The target is a response regulatory domain-containing protein from Comamonadaceae, possibly just one domain of it. Its site combines helices bearing hydrophobic and acidic side chains with neighbouring, mostly polar loops.

Target sequence: MALITFLVEDNKTIREHLIPTLEDMTDAHVIGTAETEQAAVHWLQSHDGHWDLAIIDLFLKEGSGLGVLNGCRNRQPHQRVVVLTNYATEEMRAQSFALGADAVFDKSTELDGLLDFCQRN

Starting minibinder, 91 residues: SEEEFEREEEEAYEELERWLYKILEDNPDVYEQVMELIRENIDDLEKVIRIFKKRFPGLEEDLRTATNIIIRYAKRKLEEIRRRRARARAQ

This is the structural model for those sequences.
């Protein structure tokens, strides 16, 4: 069963390589992306109930991934939100979980964990 | 066929080389060292990822992440080709 996935990531090179990796190695199917907090919150709220997974980078050039987490806290029970960030400090993990993240993965050390998370069916 | 599997592996390596060249074009010393690590460890790209994680402290973080993704994708492709090749040989 496909995981309908939205990716919040503002680096084009990362998107170009992460999306095929997710789609080839997991059940994720990426149907959209956003590069800013405002665009991400708008999309996720406008499509409430129609996405299964959001993958959110905390460090965005415009806005913050913490703001995206806050903007989608009120979601359907099947909708999961995970953080993928280069700055997965103890404090950032705690803040992410407090804002309703289901998991936090460090981009450089925990990519396999994200891939495993996306294979649950 | 054996020839077809060899071509698939070559294509996967060339794709890896091409993408790394593109994203590391402004970091040629990093590119050359990463490619040397890959050539020395073509059967264990997880080792390359582990070494790379601890090396090149001046590399921009988004480039580091993209490099890891590219290597991991190549690792998966090569492992899948090799699995299919092993199955074909056993039959």

The binder works mainly through helix 4, which lies against target residues including I14, H17, L18 and L111. All structures and binding effects here are computed rather than measured. Each round mutates the binder that is the running best, initially the starting design.

The first round sets D62N+R72A against the running best: the variant is predicted to bind much tighter. On helix 4, N62 still touches target N11 and I14 but loses the hydrogen bond to N11, while A72 keeps target L111 and gives up a salt bridge to D112. These losses do not explain the gain. Both mutations are carried forward.

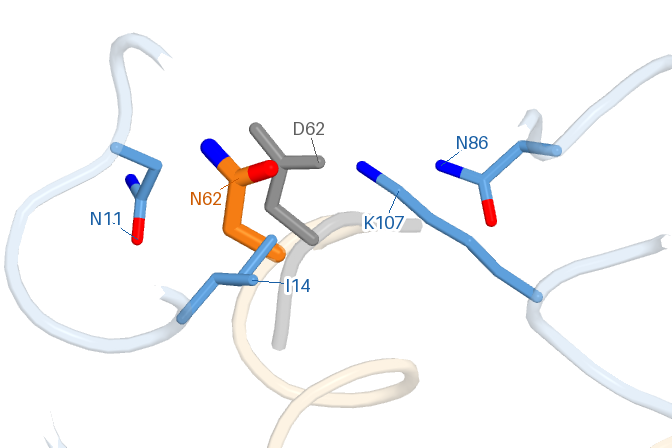
D62N beside target N11 and I14, with the old side chain gray, the new one orange and target residues blue. Each close-up shows one of several predicted models, with close polar atoms joined by dashes; the text counts only contacts that most of the models share.

N62M+K75L+R76E is expected to strongly disfavor complex formation. No reliable bound arrangement emerges. Binder K75 had paired with target D112, and binder R76 with both D112 and D116, so glutamate at 76 plausibly turns attraction into repulsion, though the other mutations may contribute.

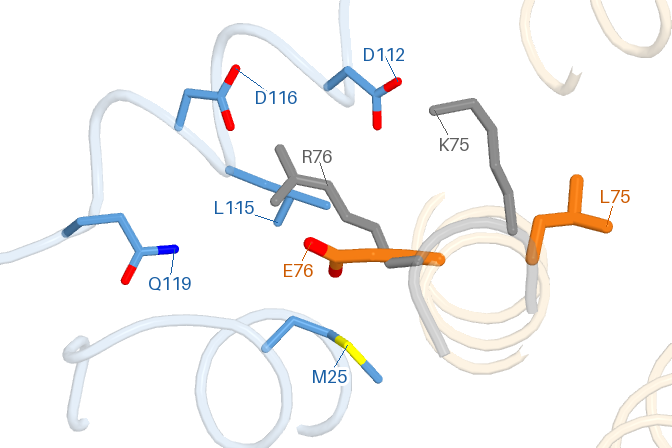
R76E and K75L, overlaid on the earlier pose, near target D112 and D116.

If you make K75N, predicted binding stays about put. This helix 4 position loses its salt bridge to target D112, suggesting that the pair is dispensable here. The running best stands.

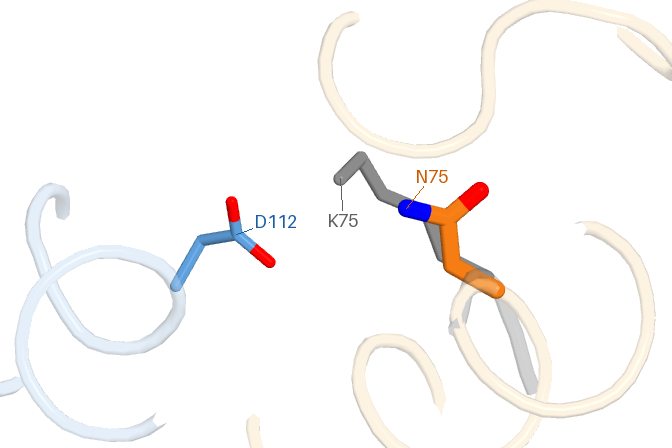
K75N beside target D112.

So, I69W+R76W versus the running best: the variant is modelled to bind far weaker. It has no dependable placement. Binder I69 had nestled against target H17, L18 and L111, where tryptophan may be too bulky, and W76 cannot replace arginine's salt bridges.

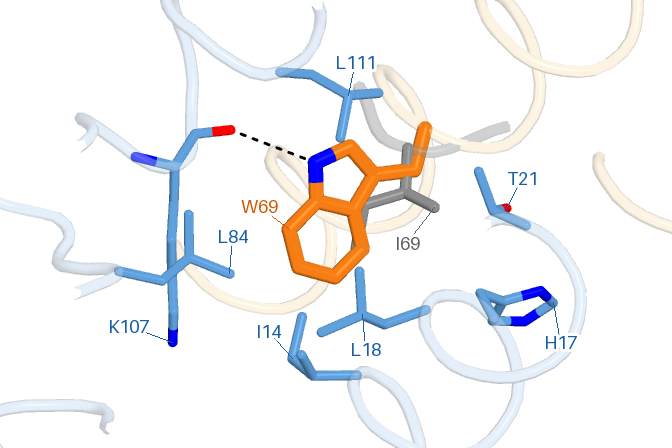
I69W among target H17, L18 and L111.

R64N+N68D+I70T is predicted to weigh heavily against complex formation. The binder's position becomes uncertain. On helix 4, R64 had no stable partner, N68 grazed target K107, S108 and L111, and I70 rested on target H17. Added charge at 68 or polarity at 70 could make those surfaces costlier to bury.

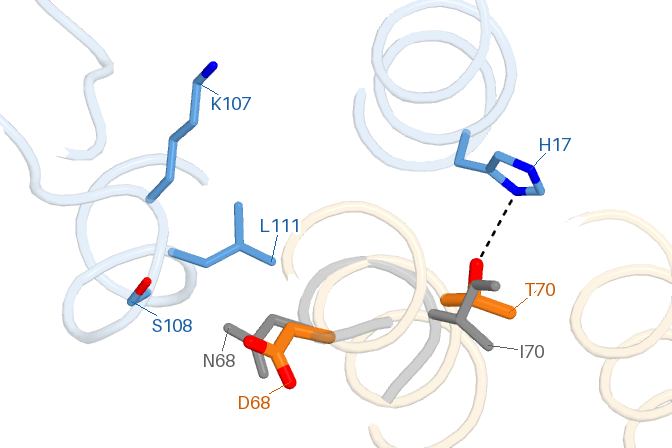
N68D and I70T with target H17, K107, S108 and L111.

Make I23K+K75I, and computed binding drops sharply. No convincing complex results. I23, on binder helix 1, had leaned on target H17, where a charged lysine may fit poorly. Position 75 also loses its charge, though that was tolerated in K75N.

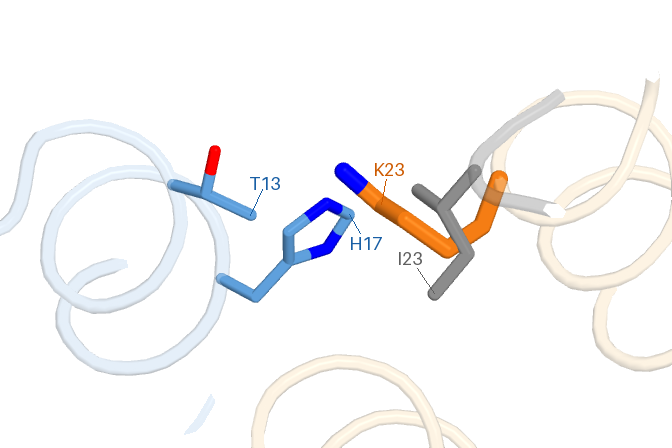
I23K near target T13 and H17.

E15R+I70V versus the running best: the variant is predicted to bind much tighter. On helix 1, R15 just reaches target D24, where glutamate had no lasting contact, and the smaller V70 still meets target H17. Elsewhere, binder W19, N68 and K77 gain contacts with target P20, S108 and D24 respectively, while binder K53 leaves S108. Better charge matching and closer seating may both help, and both mutations are kept.

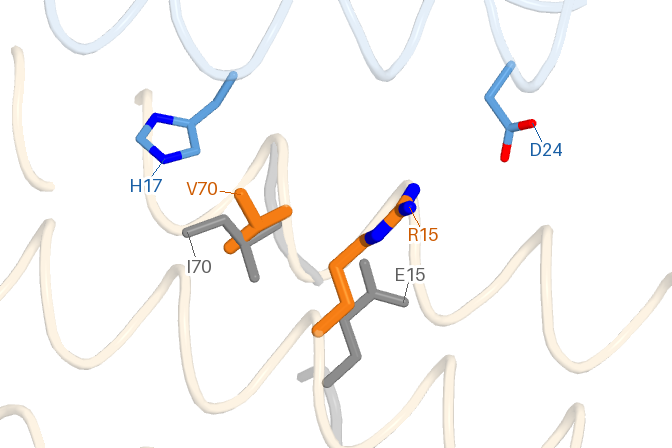
I70V and E15R with target H17 and D24.

A72G+K75A+R76V is expected to strongly disfavor the complex. The binder shifts, these positions lose their salt bridges to target D112 and D116, and V76 settles on target M25. Binder G72 and I69 both leave target L111, and I69 also leaves target H17. Glycine may additionally loosen helix 4.

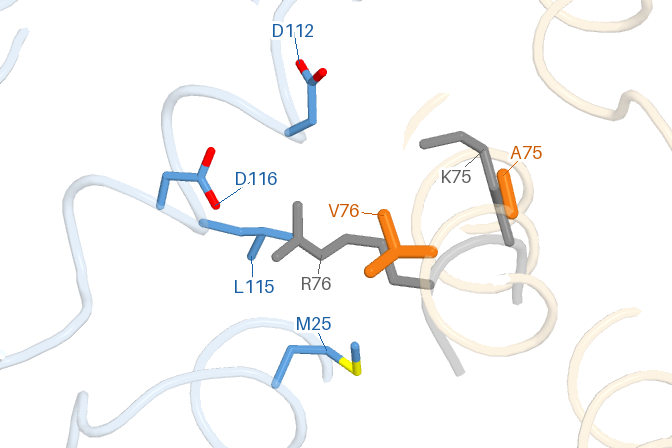
R76V and K75A near target M25, D112 and D116.

If you make A66D+E80D, predicted binding goes far down. The variant cannot be placed with confidence. On helix 4, A66 had skimmed target T13 and I14, and E80 target M25. One possible cause is that aspartate at 66 pushes a charge against a hydrophobic side chain.

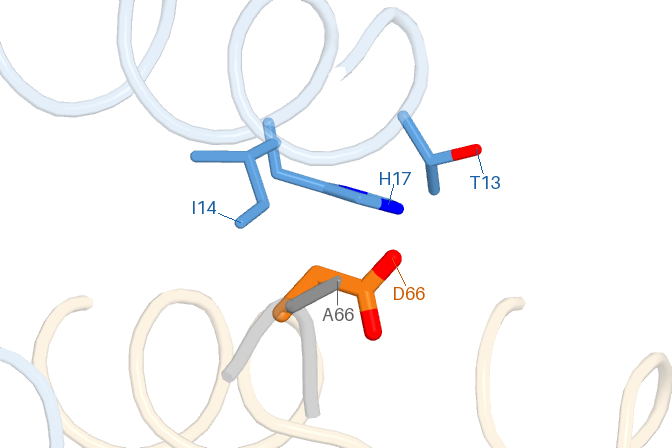
A66D beside target T13, I14 and H17.

So, I69Q versus the running best: the variant is computed to bind far weaker. No trustworthy pose remains. This single mutation isolates position 69, and suggests that the patch formed by target H17, L18 and L111 needs a hydrophobic partner. A polar amide would have to shed water there with little in return.

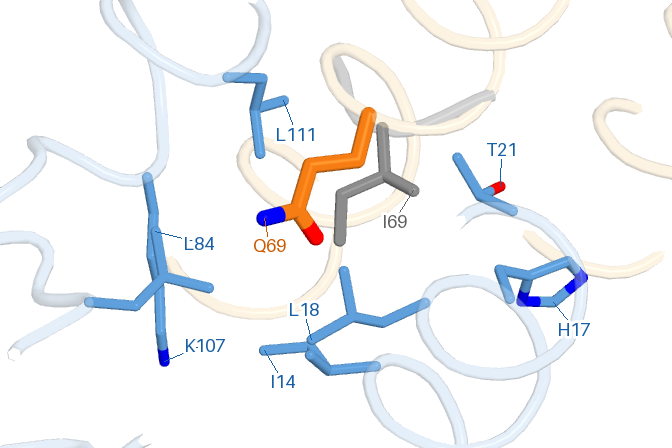
I69Q, overlaid on the earlier pose, among target H17, L18 and L111.

E10R+Y31F+A72R is predicted to leave complex formation essentially unaffected. Positions 10 and 31, on helices 1 and 2, hold no contact before or after. R72 regains its salt bridge to target D112 and binder I69 reaches target T21, but binder N68 leaves target S108 and binder R76 loses a hydrogen bond to the D112 backbone. These changes may cancel, and the variant is set aside.

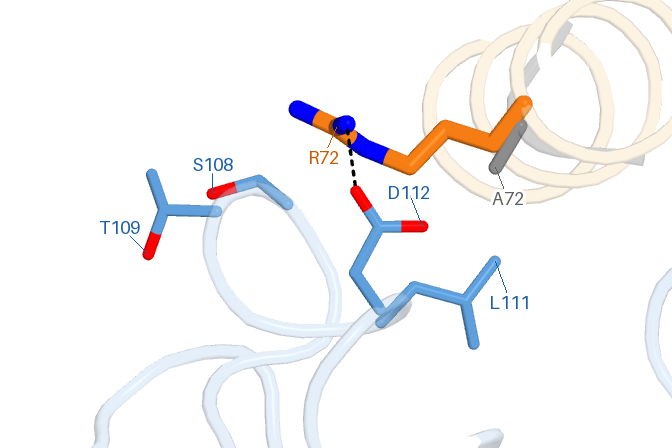
A72R beside target L111 and D112.

With I69M+Y73K, modelled binding falls steeply. M69 trades target H17 for I14. One helical turn along, K73 replaces tyrosine's hydrogen bond to target D24 with a salt bridge, while binder K77 loses its own bridge there and binder W19 leaves target P20. Two flexible chains may fill this surface less well than a branched chain and a ring.

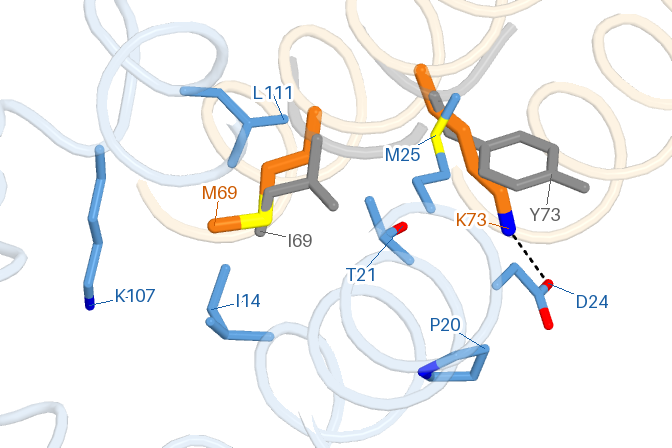
I69M and Y73K with target I14, T21, D24 and M25.

K22E versus the running best: the variant is predicted to bind tighter. Lysine at this helix 1 position had no steady partner, whereas glutamate hydrogen-bonds to target H17. That bond appears to outweigh the lost contacts of binder K53 with target T109 and binder I69 with target H17. K22E joins the running best.

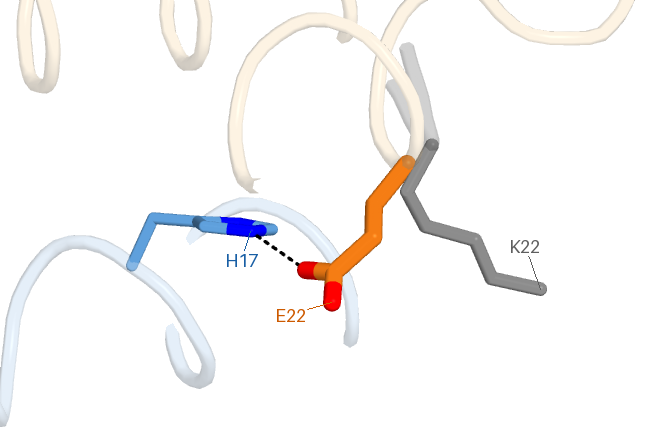
K22E beside target H17.

I23V+L63A is expected to leave complex formation about unchanged. V23 touches target T13 as well as H17, while A63, on helix 4, loses leucine's faint contact with T13. Binder I69 returns to target H17. The smaller side chains seem tolerated, but are not kept.

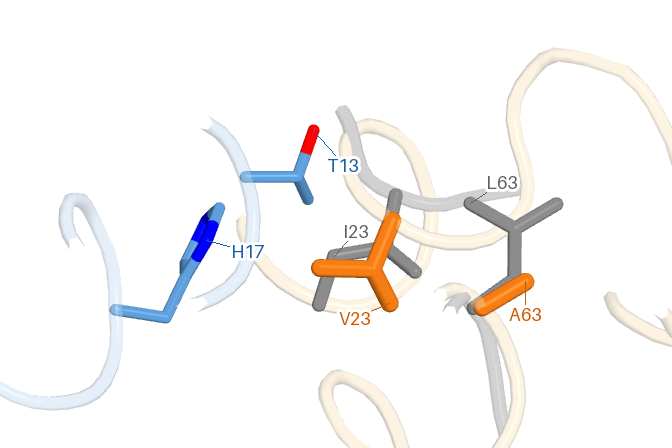
I23V and L63A near target T13 and H17.

If you make T65G+K75I+R76K, predicted binding goes down. On helix 4, T65 had packed against target I14 and K107 and hydrogen-bonded to N86, whereas glycine merely brushes I14. I75 loses its salt bridge, and K76 keeps target L115 but bridges neither D112 nor D116. Positive charge alone may not replace arginine's reach, although the three effects are not separated.

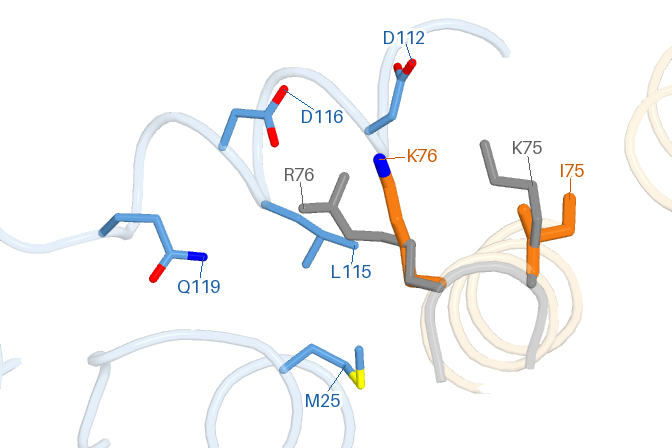
R76K and K75I near target D112, L115 and D116.

So, I23V+K75R+R76W versus the running best: the variant is modelled to bind weaker. V23 again adds target T13, and R75 preserves the bridge to target D112. W76 lies against target M25 and L115 but forfeits arginine's salt bridges, the likeliest cost.

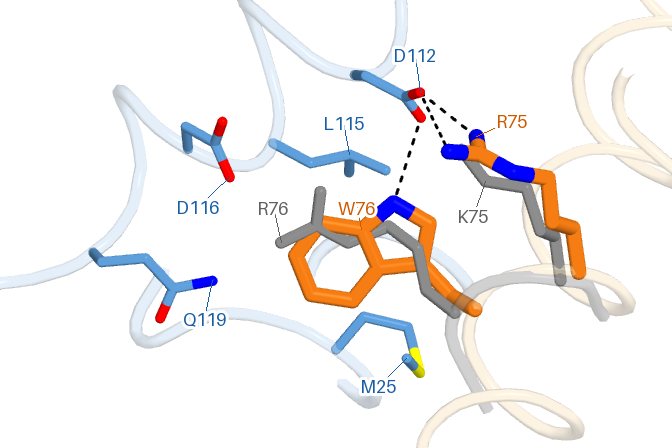
R76W and K75R with target M25, D112, L115 and D116.

I23V+K75A is predicted to disfavor complex formation. V23 touches target T13 and H17, and A75 drops the bridge to target D112. Both I23V and the loss of that bridge were tolerated in other backgrounds, so the contacts leave this decline unexplained.

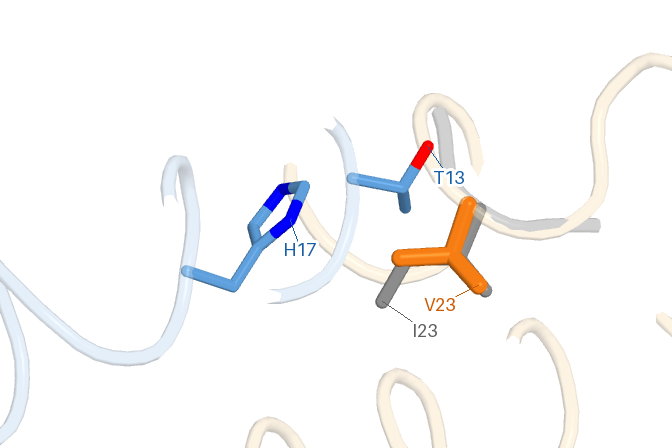
I23V beside target T13 and H17.

Make R15A+I69M, and computed binding goes far down. A15 loses the salt bridge that arginine by now forms with target D24, and M69 trades target T21 for I14. Binder W19 and E22 also release target P20 and H17, suggesting a looser hold along helix 1.

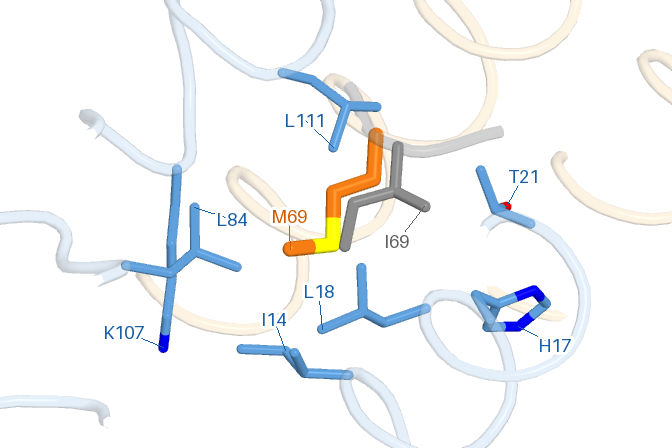
I69M among target I14, L18, T21 and L111.

L16V+N68L+A72R versus the running best: the variant is predicted to bind tighter. Position 16, on helix 1, remains without a stable target contact. L68 rests on target S108, which asparagine only grazed, and R72 bridges to target D112 as binder K75 lets go. Binder K53 gains a hydrogen bond to the S108 backbone. Firmer packing on this loop may help, though no mutation is isolated. All three are kept.

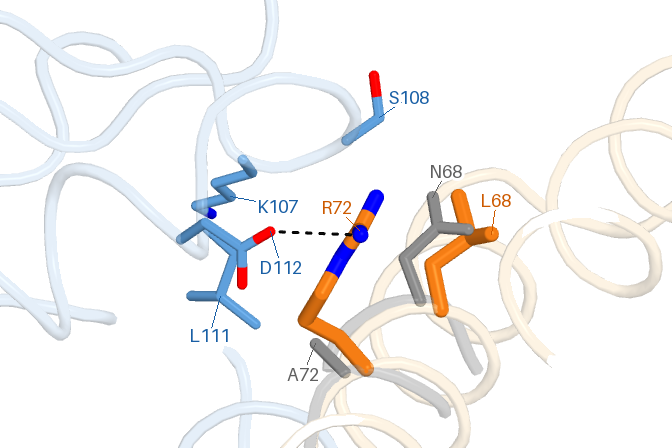
A72R and N68L with target S108, L111 and D112.

That variant is the overall best, predicted to bind far more tightly than the start and with a confidently modelled interface. Its net changes are E15R+L16V+K22E+D62N+N68L+I70V, with position 72 back to arginine.

Final sequence: SEEEFEREEEEAYERVERWLYEILEDNPDVYEQVMELIRENIDDLEKVIRIFKKRFPGLEENLRTATLIVIRYAKRKLEEIRRRRARARAQ

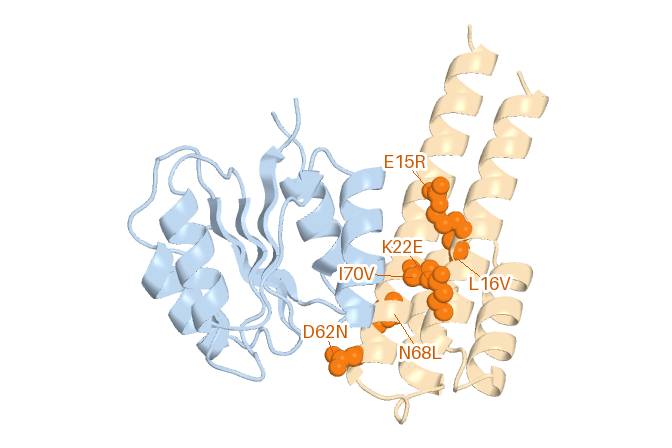
The final complex, with the target pale blue, the binder pale orange and side chains that differ from the start as orange spheres.

Against this target, the predictions favor a compact hydrophobic centre on binder helix 4: above all isoleucine at 69 against target L18, T21 and L111, accompanied in the best design by valine at 70 and leucine at 68. Toward the target's N11, I14 and N86, they favor keeping neutral polar side chains, asparagine at 62 and threonine at 65, with binder E61 bonding to target N86 and Y87.

Around that centre, they favor matching the target's acids: binder R76 for D112 and D116, and binder R15, Y73 and K77 for D24. Salt bridges from binder positions 72 and 75 appear more negotiable. Target H17 suits glutamate at binder position 22, alongside packing from binder W19 and I23. The changes to avoid are glutamine at 69 and, judging only from combined mutations, methionine or tryptophan there, any replacement of R76 tried, lysine at 23 or 73, aspartate at 66 or 68, and glycine within helix 4.